Minibinder mutations against an Onchocercidae ion-channel ligand-binding domain protein

The starting design is a 64-residue minibinder modelled against a neurotransmitter-gated ion-channel ligand-binding domain-containing protein from Onchocercidae.

Target sequence, possibly a single domain: MLSDREIVDNLLRNYRFPDSSDNVTVAVHISIDRILNDMEHECNFWLTIRQKWVEKRLVYEKERPNGAHIRLRSSSYIWNPLITILNALEIRLIGKEEVELHSNGMVELTQRFINFFGLNILHNLQIF

Starting design: MALAEVDVEADDGDVDVDVDDNDDGSVTVTIVVTGTASDPRISIRRLDRDDLDVTILYTQRPAR

Modelled complex:
Amino acid sequence: MLSDREIVDNLLRNYRFPDSSDNVTVAVHISIDRILNDMEHECNFWLTIRQKWVEKRLVYEKERPNGAHIRLRSSSYIWNPLITILNALEIRLIGKEEVELHSNGMVELTQRFINFFGLNILHNLQIF
Amino acid sequence: MALAEVDVEADDGDVDVDVDDNDDGSVTVTIVVTGTASDPRISIRRLDRDDLDVTILYTQRPAR
């Protein structure tokens, strides 16, 4: 029975990022926790952003019939969507990102941010 | 209780948005983007009636 590392090494050996001809559907779940402003000029909140998509090049059901998922150390090994928060003064990642790979190729990327907003911020301003 | 308002600006592709108010007072926004050619802009406003807006640019481009 292959270990998590052996399965991941096999999958990544020939892994290629999706290109513009691929149709990738991404489900994005954003949980927003408001944190009361503890300073007169700052407002902050926590964001949990969880993204789910199926990466057809990362299926390993044959190697692991019981379907146990695998945690990757980093999202940098695989393609993932980019999310930018436009109207925050500062964004800080809390802890490590969590990357789960499921045997059917479903990838779940979870990132937790603390975001800082100032008073009179331009979050209703559209940038073209 | 009022939920966050969500506006989505996308030129191409399908974008579906669902907003759930959780029991702990947080809000979950579920966004499904189909396609790789668009960069939808997602604005989430009035979260929990505190007039806090979050504008998110979502890009389905490769990370590297």

The binder pairs with two target strands. On its strand 3, V27, V29, I31, V33 and G35 form backbone hydrogen bonds with target I32, I30, V28, V26 and V24. On its strand 5, T55, L57 and T59 do the same with target L86, T84 and L82, while binder L52 and V54 rest against target F45. Every structure and outcome here reflects a prediction model's view of the interface, not an experiment. Each mutant is built from and compared with the current lead, initially this design.

1. I31V, V33E and V54S: predicted binding is weaker. The mutant has no reliable placement, so its contacts are unknown. Binder I31 and V33 belong to the paired strand 3, and V54 lies against target F45. Trading hydrophobic side chains for smaller or polar ones may undermine both regions.

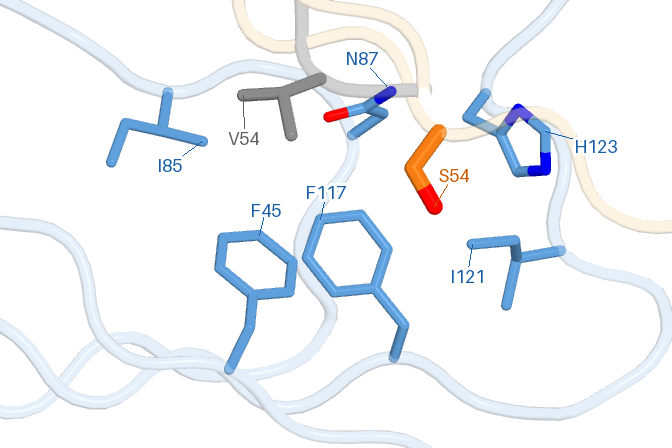
V54S laid onto the starting pose near target F45, I85 and F117, with the old side chain gray, the new one orange and target residues blue. Throughout, dashed lines are the polar contacts of just the one model drawn; the text follows the consensus of the predictions, so the two can differ.

2. With T28D, T30Y and Y58F, computed binding goes up sharply. Binder T28 only grazes the target, whereas D28 hydrogen-bonds to target H29. Y30 lies against that same histidine, though without threonine's hydrogen bond. Lacking its hydroxyl, the ring at 58 leaves target V28, P81 and I83 for V26. Better engagement of the histidine and a less polar ring may both help. This mutant becomes the current lead.

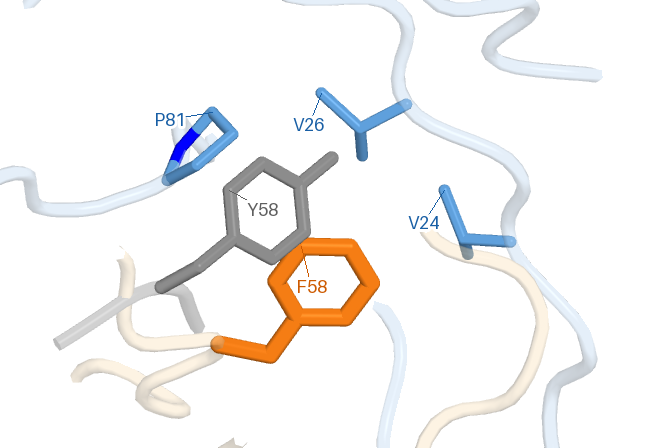
Y58F near target V24, V26 and P81, with the old binder laid onto the new pose.

3. D28H with D50Y is expected to reduce affinity. Binder H28 keeps a hydrogen bond to target H29 and adds packing, while Y50 reaches target C43 and I121 where D50 has no lasting contact. Binder S26 lets go of target D33, but the contacts do not clearly explain the decline. Neither mutation is kept.

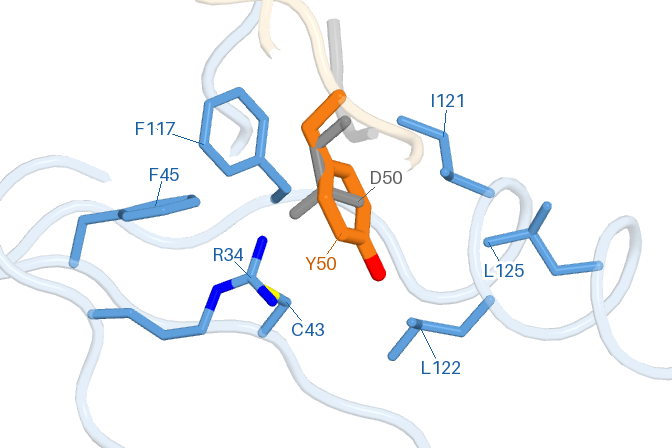
D50Y among target R34, C43, F45 and I121.

4. V29Y and Q60H make predicted affinity decrease steeply. The model cannot place this mutant with confidence. Binder V29 pairs with target I30 within the strand 3 ladder, while Q60 merely brushes target W79. A bulky tyrosine crowding the paired strands is the likelier cause, though it is not tested alone.

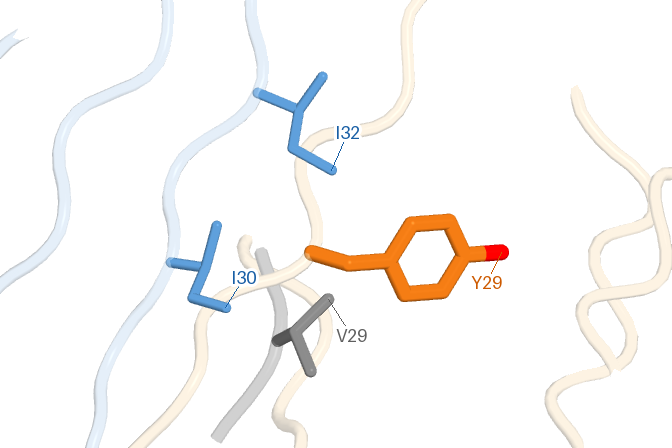
V29Y laid onto the earlier pose beside target I30 and I32.

5. The V33E, D53S mutant is predicted to bind more weakly. Binder E33 retains the backbone bond to target V26, but the binder shifts and G35 loses its hydrogen bond to target N23. S53 gives up a faint contact with target N87. A carboxylate probably suits the valine-lined surface near position 33 poorly, consistent with mutant 1.

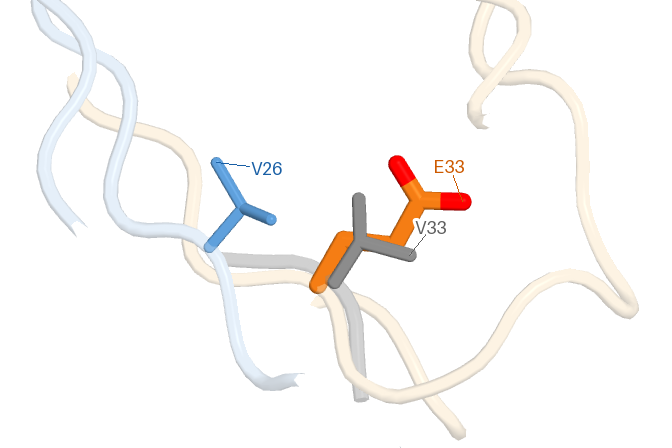
V33E beside target V26.

6. R41Y, D53E and F58L: computed binding goes down. None of the new side chains holds a target contact. Binder R41 and D53 have little contact to lose, but F58 has its packing against target V26, which leucine may be too small to maintain. The binder shifts, again breaking the bond from G35 to target N23.

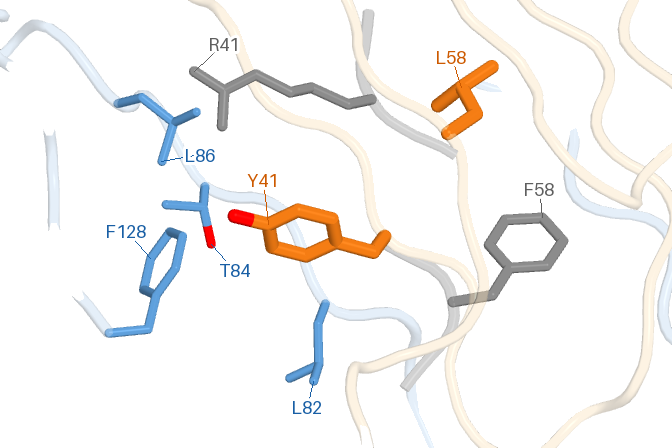
F58L and R41Y with target L82, T84 and L86, the old binder laid onto the new pose.

7. V33M and I56L leave predicted affinity about unchanged. Binder M33 adds side-chain contact to its backbone bond with target V26. L56 nestles against target I30 and I85, where I56 only skims I83. Hydrophobic replacements appear tolerated here, but the extra packing brings no clear gain, and the current lead stays.

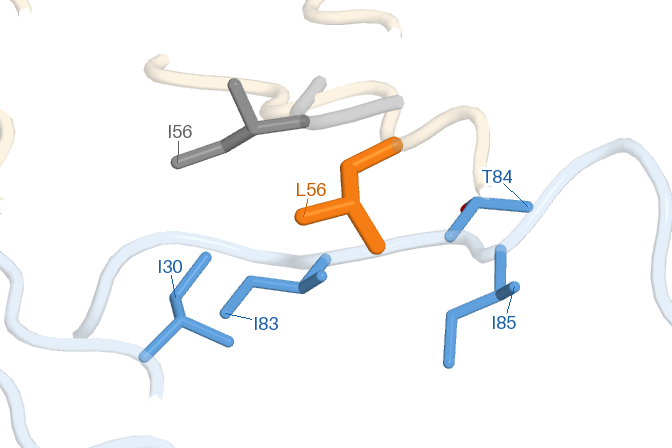
I56L near target I30, I83 and I85, with the old binder laid onto the new pose.

8. With Y30T, T36D and F58Y, predicted binding is much weaker. Binder T30 loses the packing on target H29, and D36 loses threonine's hydrogen bonds to the backbone of target S20 and D22. Y58 finds target V28, P81 and I83 and hydrogen-bonds to Q51, but the binder shifts and its V27 and V33 lose their backbone pairing. New side-chain contacts apparently cannot make up for a disrupted strand.

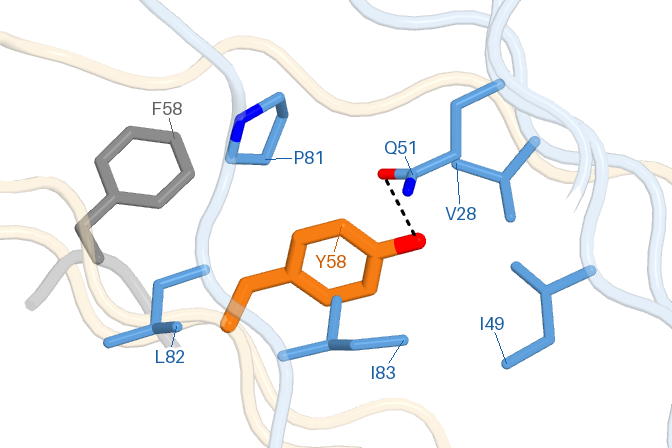
F58Y among target V28, Q51, P81 and I83, with the old binder laid onto the new pose.

9. T55S and R61K have little effect on computed binding. Binder S55 still touches target L86 and adds backbone hydrogen bonds to L86 and N87. K61 settles against target L82, replacing arginine's glancing contacts. These additions do not translate into an advantage, so neither mutation is carried forward.

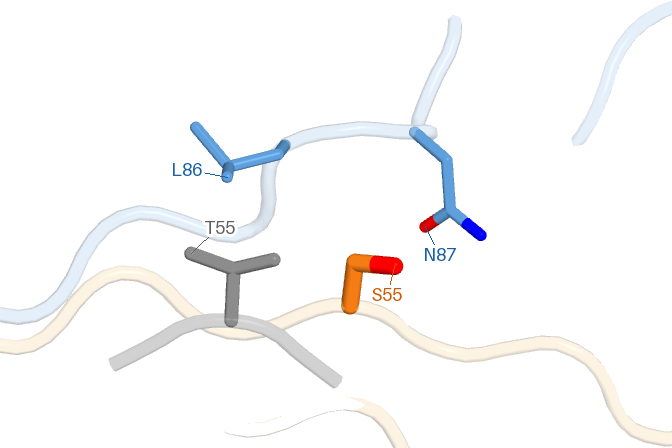
T55S beside target L86 and N87, with the old binder laid onto the new pose.

10. V33Y, A37P and P40I are together expected to enhance affinity. Binder Y33 keeps the backbone bond to target V26 and extends its ring onto V24. P37 meets target P18 and D19, which alanine does not hold, while position 40 remains without a stable contact. Binder D28 gains a hydrogen bond to target S31, and I44 packs against target I30 and I32. Broader hydrophobic coverage is a plausible reason. This becomes the current lead.

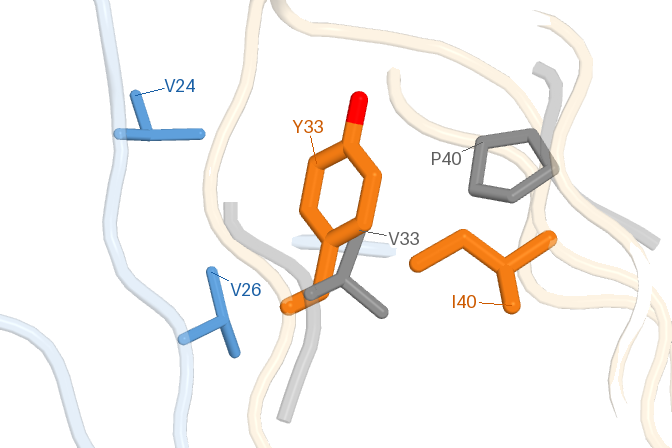
V33Y and P40I with target V24 and V26.

11. D28T, Y33V and R49P: predicted affinity decreases greatly. Binder T28 touches target H29 but lacks aspartate's hydrogen bonds to H29 and S31. V33 no longer reaches target V24, and P49 forfeits arginine's salt bridge with target D38 and packing on I35. Each mutation removes an interaction, so any could contribute.

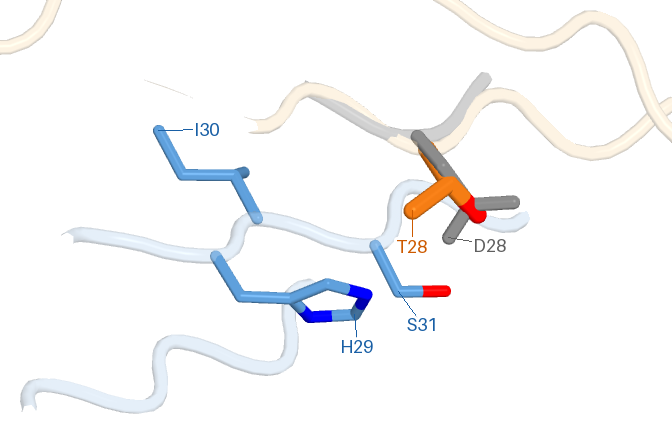
D28T beside target H29, I30 and S31.

12. The D28Y, G35Q, L57F mutant is predicted to bind far more weakly. Binder Y28 leans on target S31 but makes neither of aspartate's hydrogen bonds. Q35 and F57 preserve their backbone pairing, and F57 adds contact with target T84, while binder I44 loses target I30. As in mutant 11, the missing polar bonds at position 28 are a reasonable suspect.

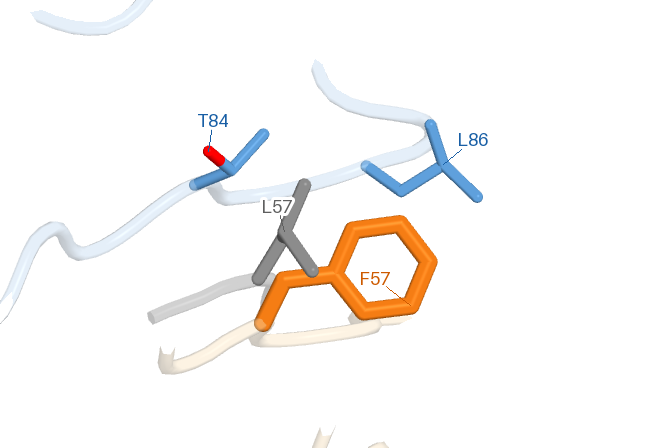
L57F beside target T84 and L86.

13. With V32A, Y33K and L57R, computed binding goes down. Binder position 32 is marginal before and after. K33 keeps the backbone bond to target V26 but loses the contact with V24. R57 still lies against target L86 but no longer pairs with T84. Charged side chains seem poor substitutes on these largely nonpolar surfaces.

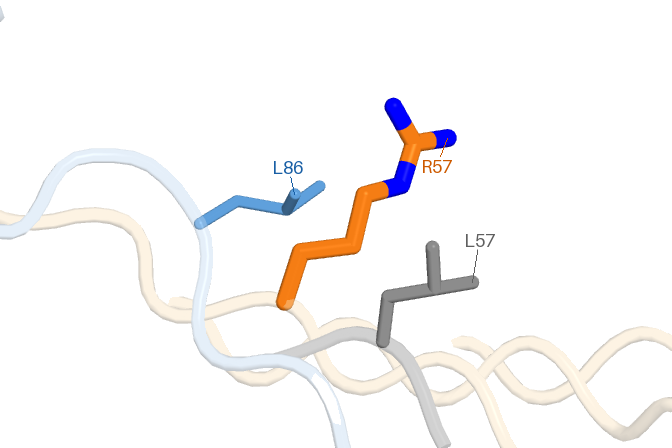
L57R beside target L86, with the old binder laid onto the new pose.

14. T34W and T36H are expected to reduce affinity substantially. Binder W34 trades a hydrogen bond to target T25 for packing on N23, and H36 loses threonine's contact with target S20. Between them, G35 loses its backbone bond to target V24. The larger rings may pry this end of the strand away.

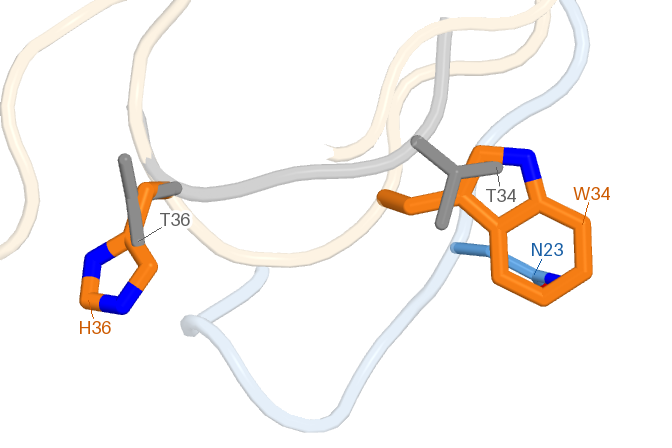
T34W and T36H near target N23, with the old binder laid onto the new pose.

15. L57I and A63F: predicted binding is much stronger. The mutated residues' own contacts do not explain it: binder I57 loses leucine's hold on target T84 and L86, and F63 only grazes target P18. Instead, the binder repositions. On strand 4, D39 now hydrogen-bonds to the backbone of target L82 and I40 packs against target P81, while strand 5 gives up contacts from D53 and V54. The gain probably comes from this rearrangement. The mutant becomes the current lead.

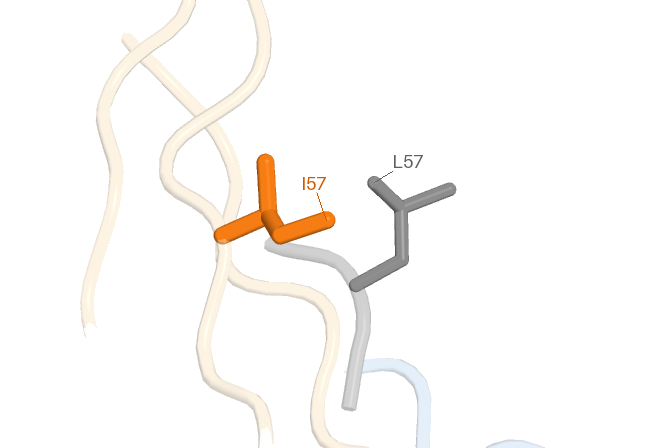
L57I with the old binder laid onto the new pose and no target residue close enough to draw.

16. I31L, Y33I and R46Y send computed binding sharply down. Binder L31 adds packing on target V28, but I33 loses target V24. Y46 removes a like-charge pairing with target R34 and exchanges target C43 and L119 for packing on R34 and F45. The binder shifts, pulling D39 from target L82 and I40 from target P81, which may outweigh any local benefit.

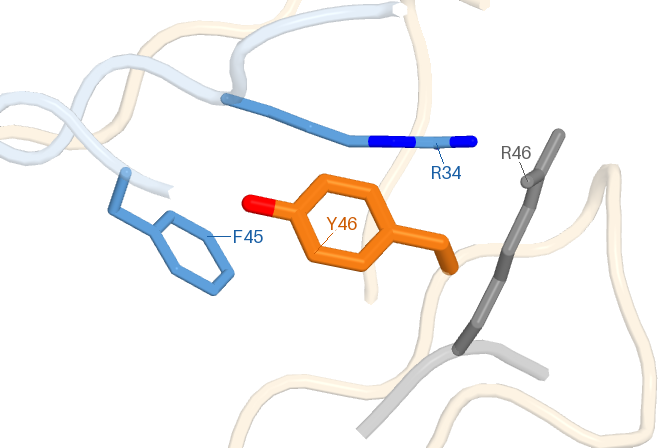
R46Y beside target R34 and F45, with the old binder laid onto the new pose.

17. For Y30E, R45N and R46Y, predicted affinity decreases. Binder E30 still rests on target H29, and position 45 stays out of contact. Y46 again meets target R34 and F45, and binder D48 gains a salt bridge with that arginine. However, the pose moves, separating P37 from target W79 and D39 from target L82. Those losses plausibly matter more.

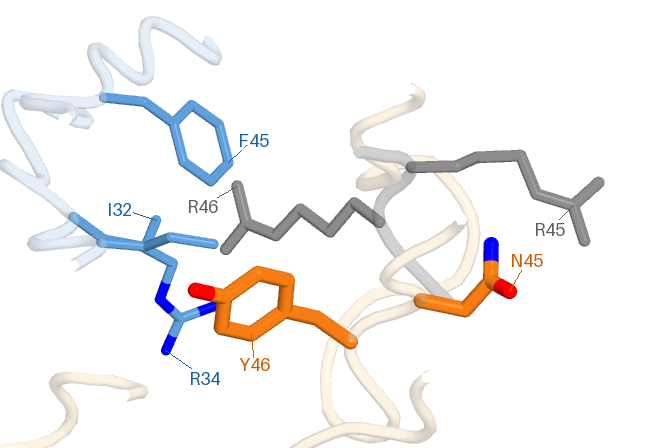
R46Y and R45N near target I32, R34 and F45, with the old binder laid onto the new pose.

18. The I31L, I56M, R61I mutant is predicted to bind much more weakly. Binder L31 adds packing on target V28 and M56 extends to target L47. I61, though, loses arginine's hydrogen bond to the backbone of target N80 and its contact with L82. The binder shifts, and P37 and D39 again part from target W79 and L82, suggesting that this target loop is an important anchor.

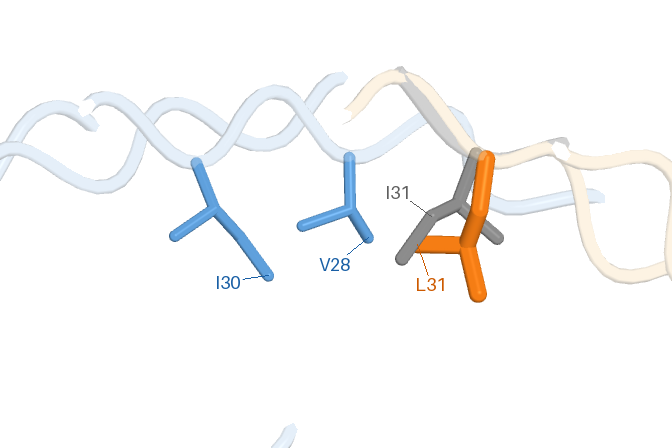
I31L beside target V28 and I30.

The best design overall is mutant 15, predicted to bind far more tightly than the start. It accumulates T28D, T30Y and Y58F, then V33Y, A37P and P40I, then L57I and A63F.

Final design: MALAEVDVEADDGDVDVDVDDNDDGSVDVYIVYTGTPSDIRISIRRLDRDDLDVTIIFTQRPFR

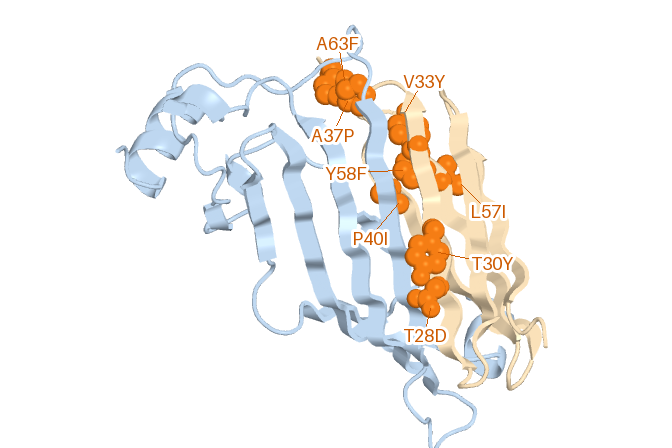
The whole final complex, with the target pale blue, the binder pale orange and side chains that differ from the start as orange spheres.

Against this target, the predictions favor pairing with two strand edges. Binder strand 3 runs along target V24 to I32, while I40 and I42 on strand 4 pair with target L82, T84 and L86. Hydrophobic binder residues I40, I44, L52, V54, I56 and F58 cover the surface formed by target V28, I30, I32, F45, L47 and I83. Binder P37, D39 and R61 hold the target loop from W79 to L82 through packing and hydrogen bonds to its backbone.

Because mutations always come in groups, individual side-chain preferences are inferences. On the binder, the predictions favor aspartate at 28 to bond with target H29 and S31, tyrosine at 30 against that histidine, and tyrosine at 33 to reach target V24. They also favor beta-branched hydrophobic residues at 29 and 31, compact threonines at 34 and 36, and phenylalanine at 58. Isoleucine at 57 and phenylalanine at 63 accompany the preferred pose despite making little contact.

The predictions disfavor charge at binder position 33, bulky rings at 28, 29, 34 or 36, and changes that add local packing at the cost of strand 3 pairing or the grip on the target loop around L82.